Nanobody designs against Noc_3000

The target was UPF0235 protein Noc_3000 from Nitrosococcus oceani.

Target sequence: MAVRWYCWQQEALIIQIRLQPRAKGDEVIGPHGDRLKIRITAPPVEGKANTHLLRFLAKTFQVSRNQVYLLSGATSRDKRVRIEKPTKLLPGITPPIRKTVR

Starting nanobody, numbered sequentially along the chain: QVQLVESGGGLVQPGGSLRLSCAASGFTFRDYYMNWVRQPPGKGLEWVSDISALWGVTTYADSVEGRFTIIRDNDKKMVYLQMTSLKTEDTAVYYCARGPSGPYVDINDYYFDYEGQGTQVTVSS

Predicted starting complex, target first:
């Protein structure tokens, strides 16, 4: 069984994240084990880091902020996030439906 | 010009193993998702597996997960499919296919192309 840092629940994308606050810039670093490592500039103050992460993900996946939910990890660097109906995906995510072109 | 050349197929018994190879040329290999697809006798194409360009993230069809492994070698411009615990249902012509490239994957514009003749895998007692 492959270790997954993301999965699909129908049209929603679920991502497991390892967050690194107080970075010099916001950046997706890449998968490491079952988590996607993300750096953000926000301080490690609980509410600020979470708010910043969700805003960063909304921008990254080009969705409205109200399509991005923190599922778990409000007080942890290890977080799970739900993104509703994204159409632009990070280049390590495979869409749930594929089409053949000849 | 894009070229994808598959090899490594053959006749194996159920429970056996094979490793398929795909030699790629004519494009910037490291920038593209790569896929394996297959066509069972008398049926349409069935997607098997992909591997992303960035980070090498692998995904598998439910029917092969745990038995097949997709591998890429960017230096040699090769894609492999290591198959184990083969079943008669795995009998098909296997093709490697080039997927999308770019800074993101667009779910509405996800396609793959295949150009080769494929390689025949036959699983039979």
């Amino acid at each position: 069984m492959a270790v997954r840092w993301y999965c699909w629940q129908q049209e929603a994308l679920i991502i497991q994240i390892r967050l690194q606050p107080r970075a010099k810039g916001d950046e997706v670093i890449g998968p490491h084990g079952d988590r996607l490592k993300i750096r953000i500039t926000a301080p490690p103050v609980e509410g600020k880091a979470n708010t910043h992460l969700l805003r960063f993900l909304a921008k990254t996946f080009q969705v409205s902020r109200n399509q991005v939910y923190l599922l778990s990890g409000a007080t942890s660097r290890d977080k799970r996030v739900r993104i509703e109906k994204p159409t632009k995906l990070l280049p390590g995510i495979t869409p749930p439906i594929r089409k053949t072109v000849r | 010009q894009v070229q994808l050349v598959e090899s490594g197929g053959g006749l194996v018994q159920p429970g056996g193993s094979l490793r398929l190879s795909c030699a790629a040329s004519g494009f910037t290999f490291r920038d593209y998702y790569m896929n394996w697809v297959r066509q069972p006798p008398g049926k349409g194409l069935e997607w098997v597996s992909d591997i992303s360009a960035l980070w090498g993230v692998t995904t598998y069809a439910d029917s092969v997960e745990g038995r097949f492994t997709i591998i890429r070698d960017n230096d040699k411009k090769m894609v492999y499919l290591q198959m184990t615990s083969l079943k008669t249902e795995d009998t098909a012509v296997y093709y490697c296919a080039r997927g999308p490239s770019g800074p993101y994957v667009d779910i509405n514009d996800y396609y793959f192309d295949y150009e080769g003749q494929g390689t025949q895998v036959t699983v039979s007692s």

Every structure and outcome here reflects a computed view of the interface, and none was measured at the bench.

1. Y33W+V57L+Y104E greatly underperformed its parent, the starting nanobody, in silico. Binder Y33 had rested on target P91 and hydrogen-bonded to the I93 backbone, while binder V57 and Y104 met target G92 and K88, respectively. The mutant could not be placed reliably on the target, and no single mutation could be blamed.

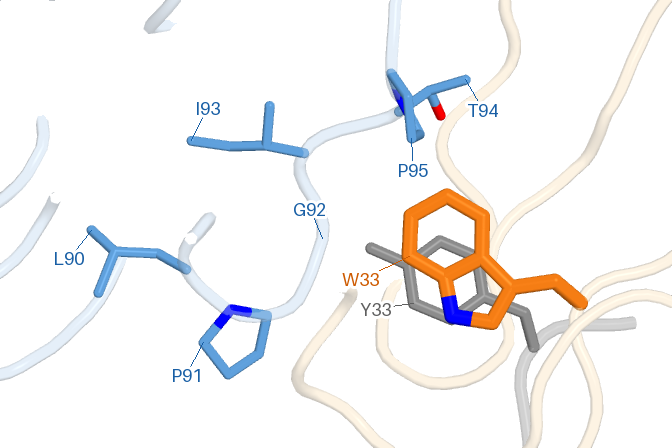
Y33W beside target L90 to P95, with the old side chain gray, the new one orange and target residues blue. Throughout, dashed lines are the polar contacts of just the one model drawn; the description keeps to bonds found in a majority of the models.

2. D50N+L54S+T58D+V105Y sharply reduced predicted binding and gave no dependable complex. In the parent, D50 had hydrogen-bonded to target T94 and formed a salt bridge with target R98. Binder L54 had touched target P91, T58 had grazed target R4, and V105 had met target P95 and the L89 backbone. Lost charge pairing, lost nonpolar contact or added bulk could each have contributed.

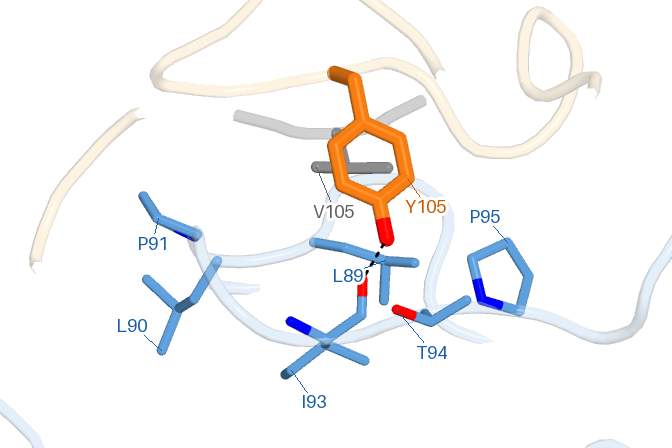
V105Y with target L89, P91, T94 and P95.

3. With Y33S+V57H+Y104P+Y110G, predicted binding fell steeply, and the binder's placement became uncertain. The three tyrosines had lain against target P91, K88, P95 and R98, and binder V57 against target G92. Removing so much aromatic surface was a plausible cause.

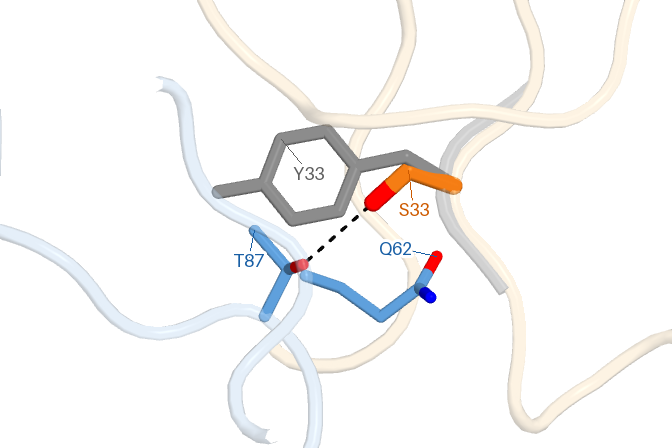
Y33S with target Q62 and T87, the old binder superimposed on the new pose.

4. F112Y underperformed in silico. Tyrosine kept phenylalanine's contact with target T100 and backbone bond to target V101, and added a hydrogen bond to T100. Elsewhere, binder Y33 and W55 shifted contacts and D50 lost its salt bridge to target R98. The extra bond apparently did not offset the rearrangement.

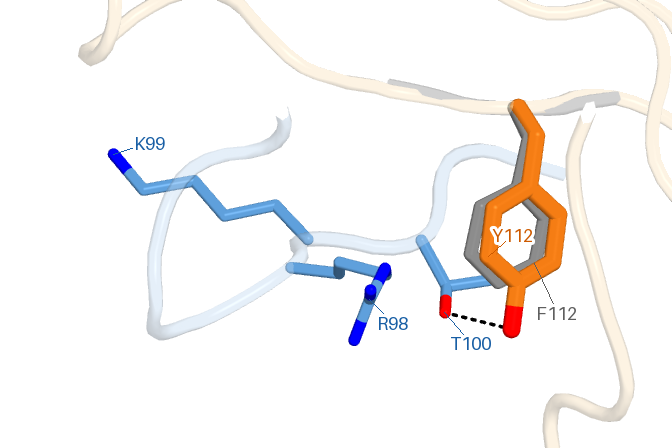
F112Y with target R98, K99 and T100.

5. T59Q reduced predicted binding. Threonine had both touched and hydrogen-bonded to target T94, whereas the longer glutamine bonded to target R4. Binder D50 also lost its bond to T94, suggesting that a short hydroxyl side chain better supported this polar cluster.

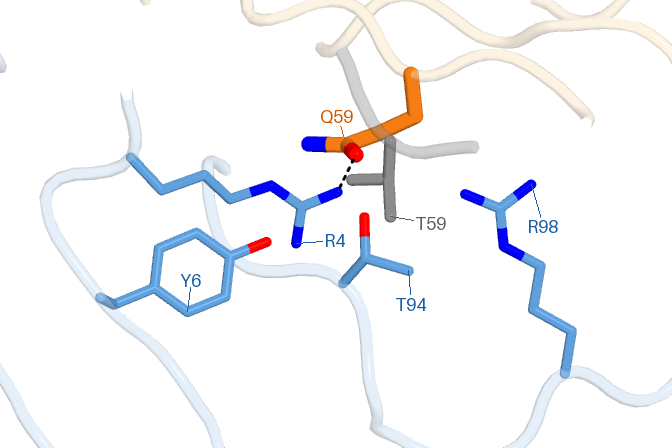
T59Q with target R4, Y6, T94 and R98.

6. T58K+Y110W+F112V outperformed the starting nanobody in silico and became the parent. Binder W110 kept tyrosine's contacts with target P95 and R98, reached target L89 and T94, and bonded to the K99 backbone. Binder V112 gave up phenylalanine's contact with target T100 but made backbone bonds to target K99 as well as V101. Binder K58 had no lasting contact. A broader ring and closer backbone pairing may both have helped, though neither was isolated.

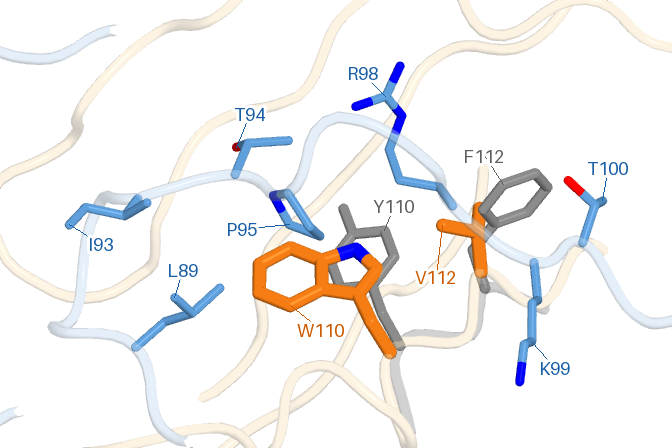
Y110W+F112V with target L89, T94, P95 and R98 to T100.

7. W55I underperformed by a wide margin in silico, leaving no trustworthy complex. Tryptophan had spanned target V28 to P31 and P91 and hydrogen-bonded to the I29 backbone. Isoleucine, although hydrophobic, probably could not replace that broad ring, and its side chain could donate no hydrogen bond.

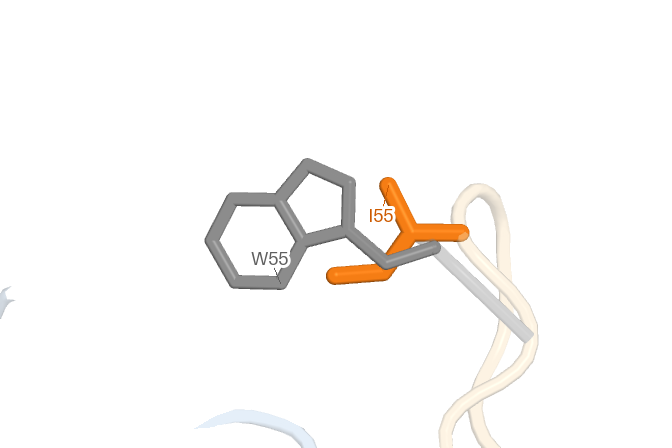
W55I, the old binder superimposed on the new pose, with no target residue near enough to draw.

8. Predicted binding was reduced by V112W. Tryptophan touched target T100 and bonded to the K99 backbone, but valine's backbone bond to target V101 disappeared. Binder R98 also came near the like-charged target R102, and binder D50 traded target T94 for target R98. Bulk here seemed to disturb pairing with the target's tail.

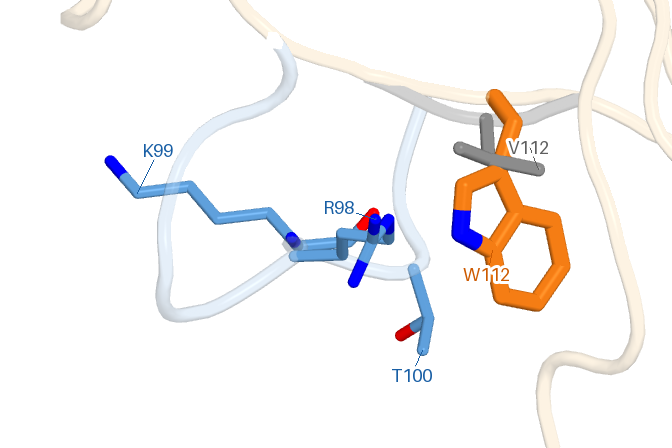
V112W with target R98, K99 and T100.

9. V57S underperformed the parent in silico. Serine still touched target G92, as valine had, so the local contact did not explain the result. Among other shifts, binder W55 lost target I29 and binder W110 lost target L89, so valine may have helped seat the nonpolar interface.

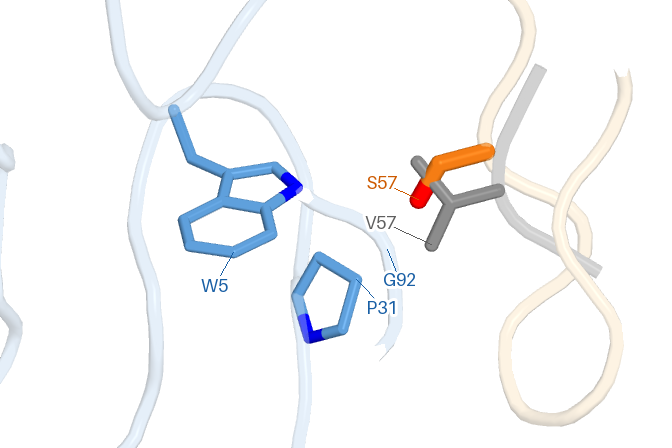
V57S with target W5, P31 and G92.

10. L54M slightly improved predicted binding and was carried forward. Both nonpolar side chains lay against the ring of target P91, and the contacts offered no explanation for the small gain.

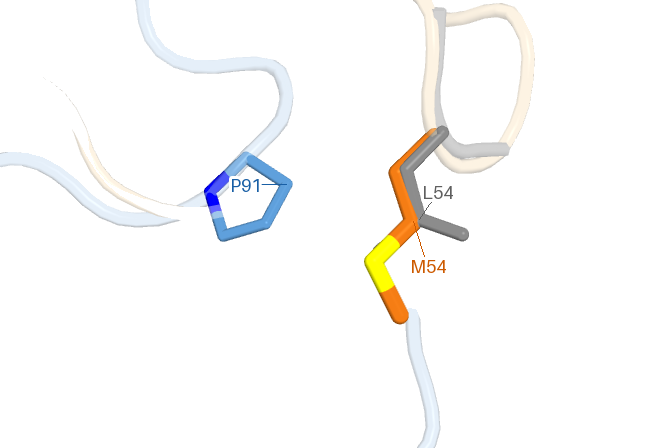
L54M with target P91.

11. S101K left predicted binding essentially unchanged, and the parent was kept. Neither serine nor lysine engaged the target consistently. Binder P103 gained contact with target P91, while binder Y33 lost its bond to target I93 and binder L45 left target T100.

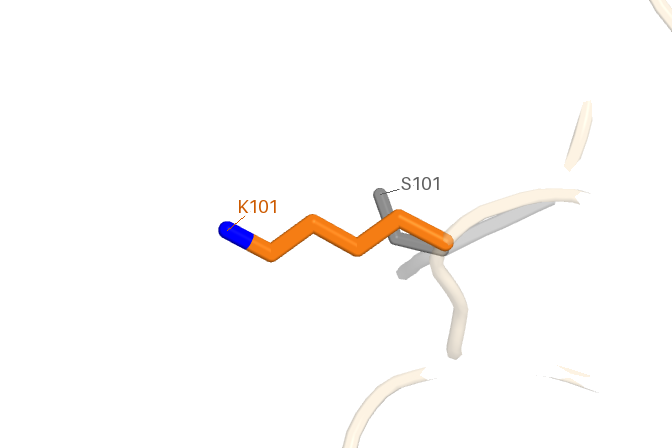
S101K, with no target residue near enough to draw.

12. M54L+G56N+S101K+N108K narrowly outperformed the parent in silico and replaced it. The restored leucine touched target P91, as methionine had. The other new residues made no persistent contact, although N108 had brushed target K99. Binder P103 again reached target P91, but that had brought no gain in design 11, so the improvement remained unexplained.

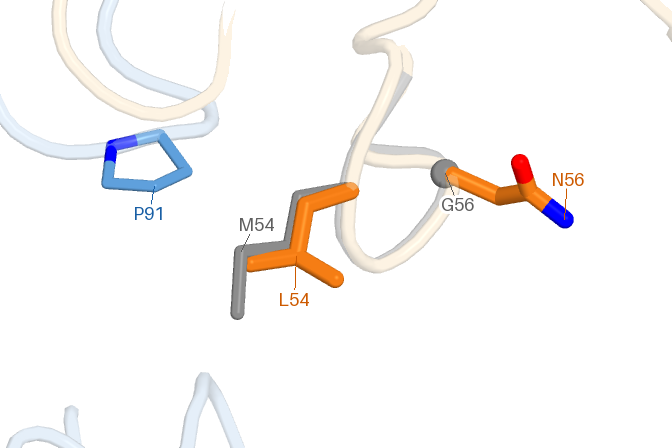
M54L+G56N with target P91.

13. Y32H+W110Y+V112F greatly reduced predicted binding. Binder W110 had covered target L89, T94, P95 and R98, of which tyrosine kept only P95. Binder F112 touched target T100, and its backbone bonds moved from target K99 and V101 to V101 and R102. Binder position 32 had no stable contact either way, so reversing two mutations from design 6 was the likelier cause.

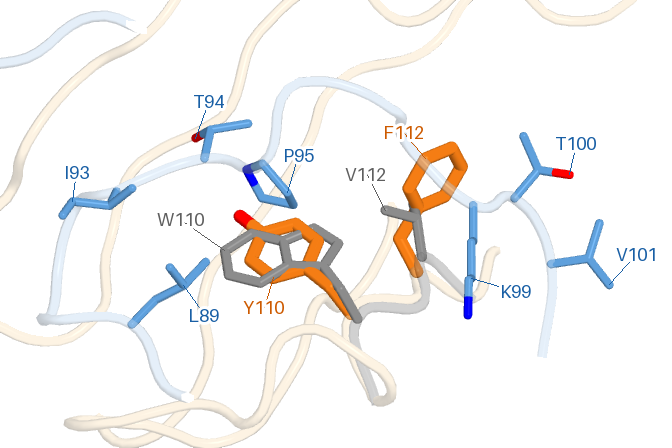
W110Y+V112F with target L89, T94, P95 and K99 to V101.

14. Y33W improved predicted binding, giving a new parent. Tyrosine's hydrogen bond to the target G92 backbone gave way to tryptophan lying across G92, I93 and T94, and binder D113 gained a salt bridge with target R102. Broad ring contact seemed to suit this loop better than a hydroxyl bond. The poor showing of design 1, which included Y33W, therefore probably reflected its other mutations or its different parent.

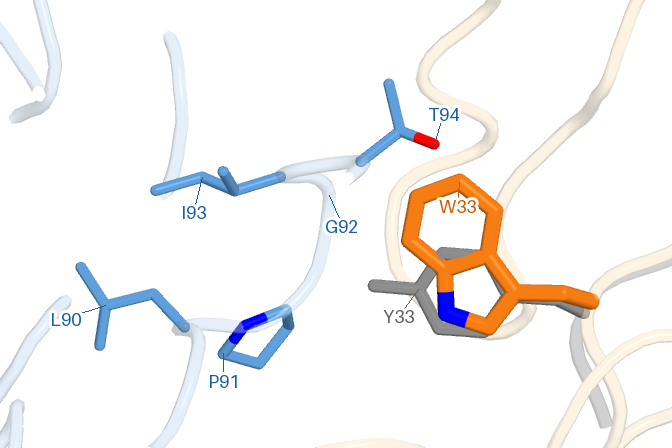
Y33W with target L90 to T94.

15. W33H underperformed in silico. Histidine only skimmed target G92 where tryptophan had covered G92 to T94, and binder D50 and T59 each lost an interaction with target T94. The smaller, more polar ring was apparently unable to span the loop.

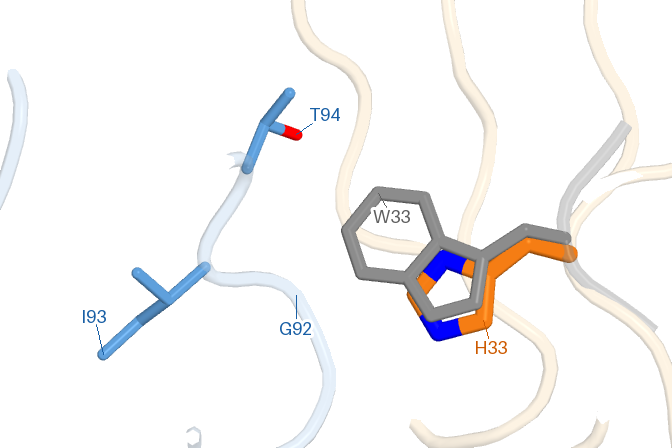
W33H with target G92, I93 and T94.

16. For W33Y+K101A+K108D+V112F, predicted binding was much reduced. Binder Y33 bonded to target G92 but no longer covered I93 or T94. At binder position 112, backbone bonds moved from target T100 and R102 to K99 and V101. Binder A101 stayed clear, and D108 grazed target K99. Binder W110 lost target L89 and D113 lost its salt bridge. The mutations at 33 and 112 were the likeliest contributors, in unknown shares.

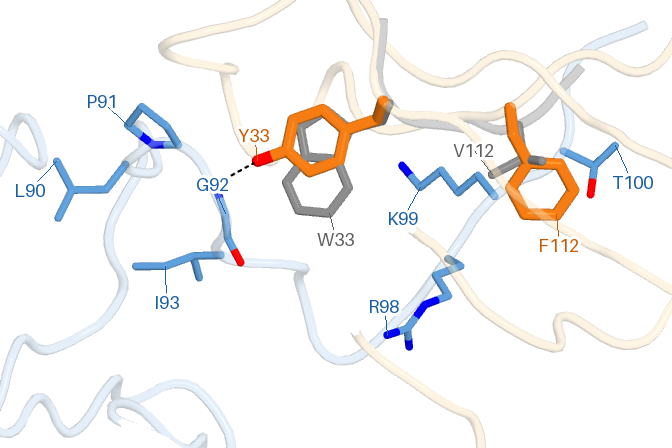
V112F+W33Y with target L90 to I93 and R98 to T100.

17. Y114I reduced predicted binding. Tyrosine had lain against target V101 and R102 and made a backbone bond with R102, whereas isoleucine hardly reached that arginine. The flat ring may have held the end of the target chain in place for backbone pairing.

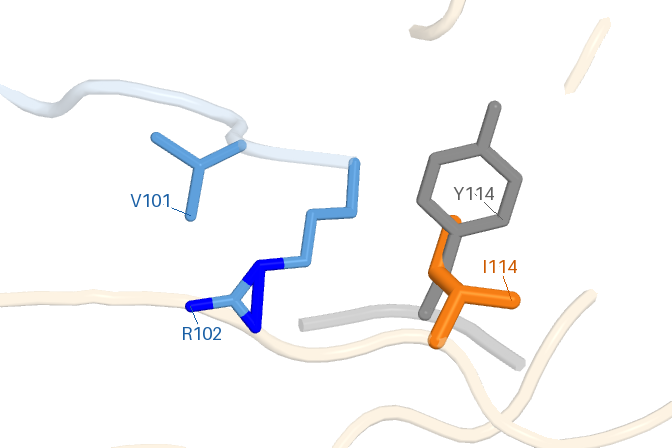
Y114I with target V101 and R102.

Design 14 was the best overall and far outperformed the starting nanobody in silico, with a confidently predicted interface. It carried Y33W+G56N+T58K+S101K+N108K+Y110W+F112V.

Final sequence: QVQLVESGGGLVQPGGSLRLSCAASGFTFRDYWMNWVRQPPGKGLEWVSDISALWNVKTYADSVEGRFTIIRDNDKKMVYLQMTSLKTEDTAVYYCARGPKGPYVDIKDWYVDYEGQGTQVTVSS

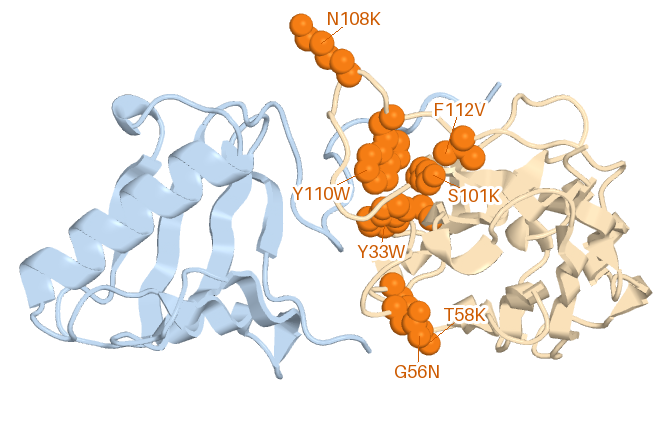
The whole final complex, with the target pale blue, the binder pale orange and side chains that differ from the start as orange spheres.

The predictions favored broad aromatic side chains at three binder positions: W33 across target G92 to T94, W55 bridging target V28 to P31 and P91, and W110 against target L89, T94 and P95, although W110 was never tested alone. Around them, they favored leucine or methionine at binder position 54 against target P91, valine at 57, and the short, polar T59 beside D50 at target T94.

Along the target's tail, the predictions favored backbone pairing, with a compact binder V112 and an aromatic Y114, while D113 paired with target R102. Binder Y104, V105 and I107 lined target T87 to P91, but their separate contributions were not established.

The predictions disfavored smaller side chains at binder positions 33, 55 and probably 110, along with serine at 57, glutamine at 59, bulky aromatics at 112 and isoleucine at 114. An added polar bond was a poor guide by itself: the salt bridge from binder D50 to target R98 returned in underperforming designs and was absent from the best.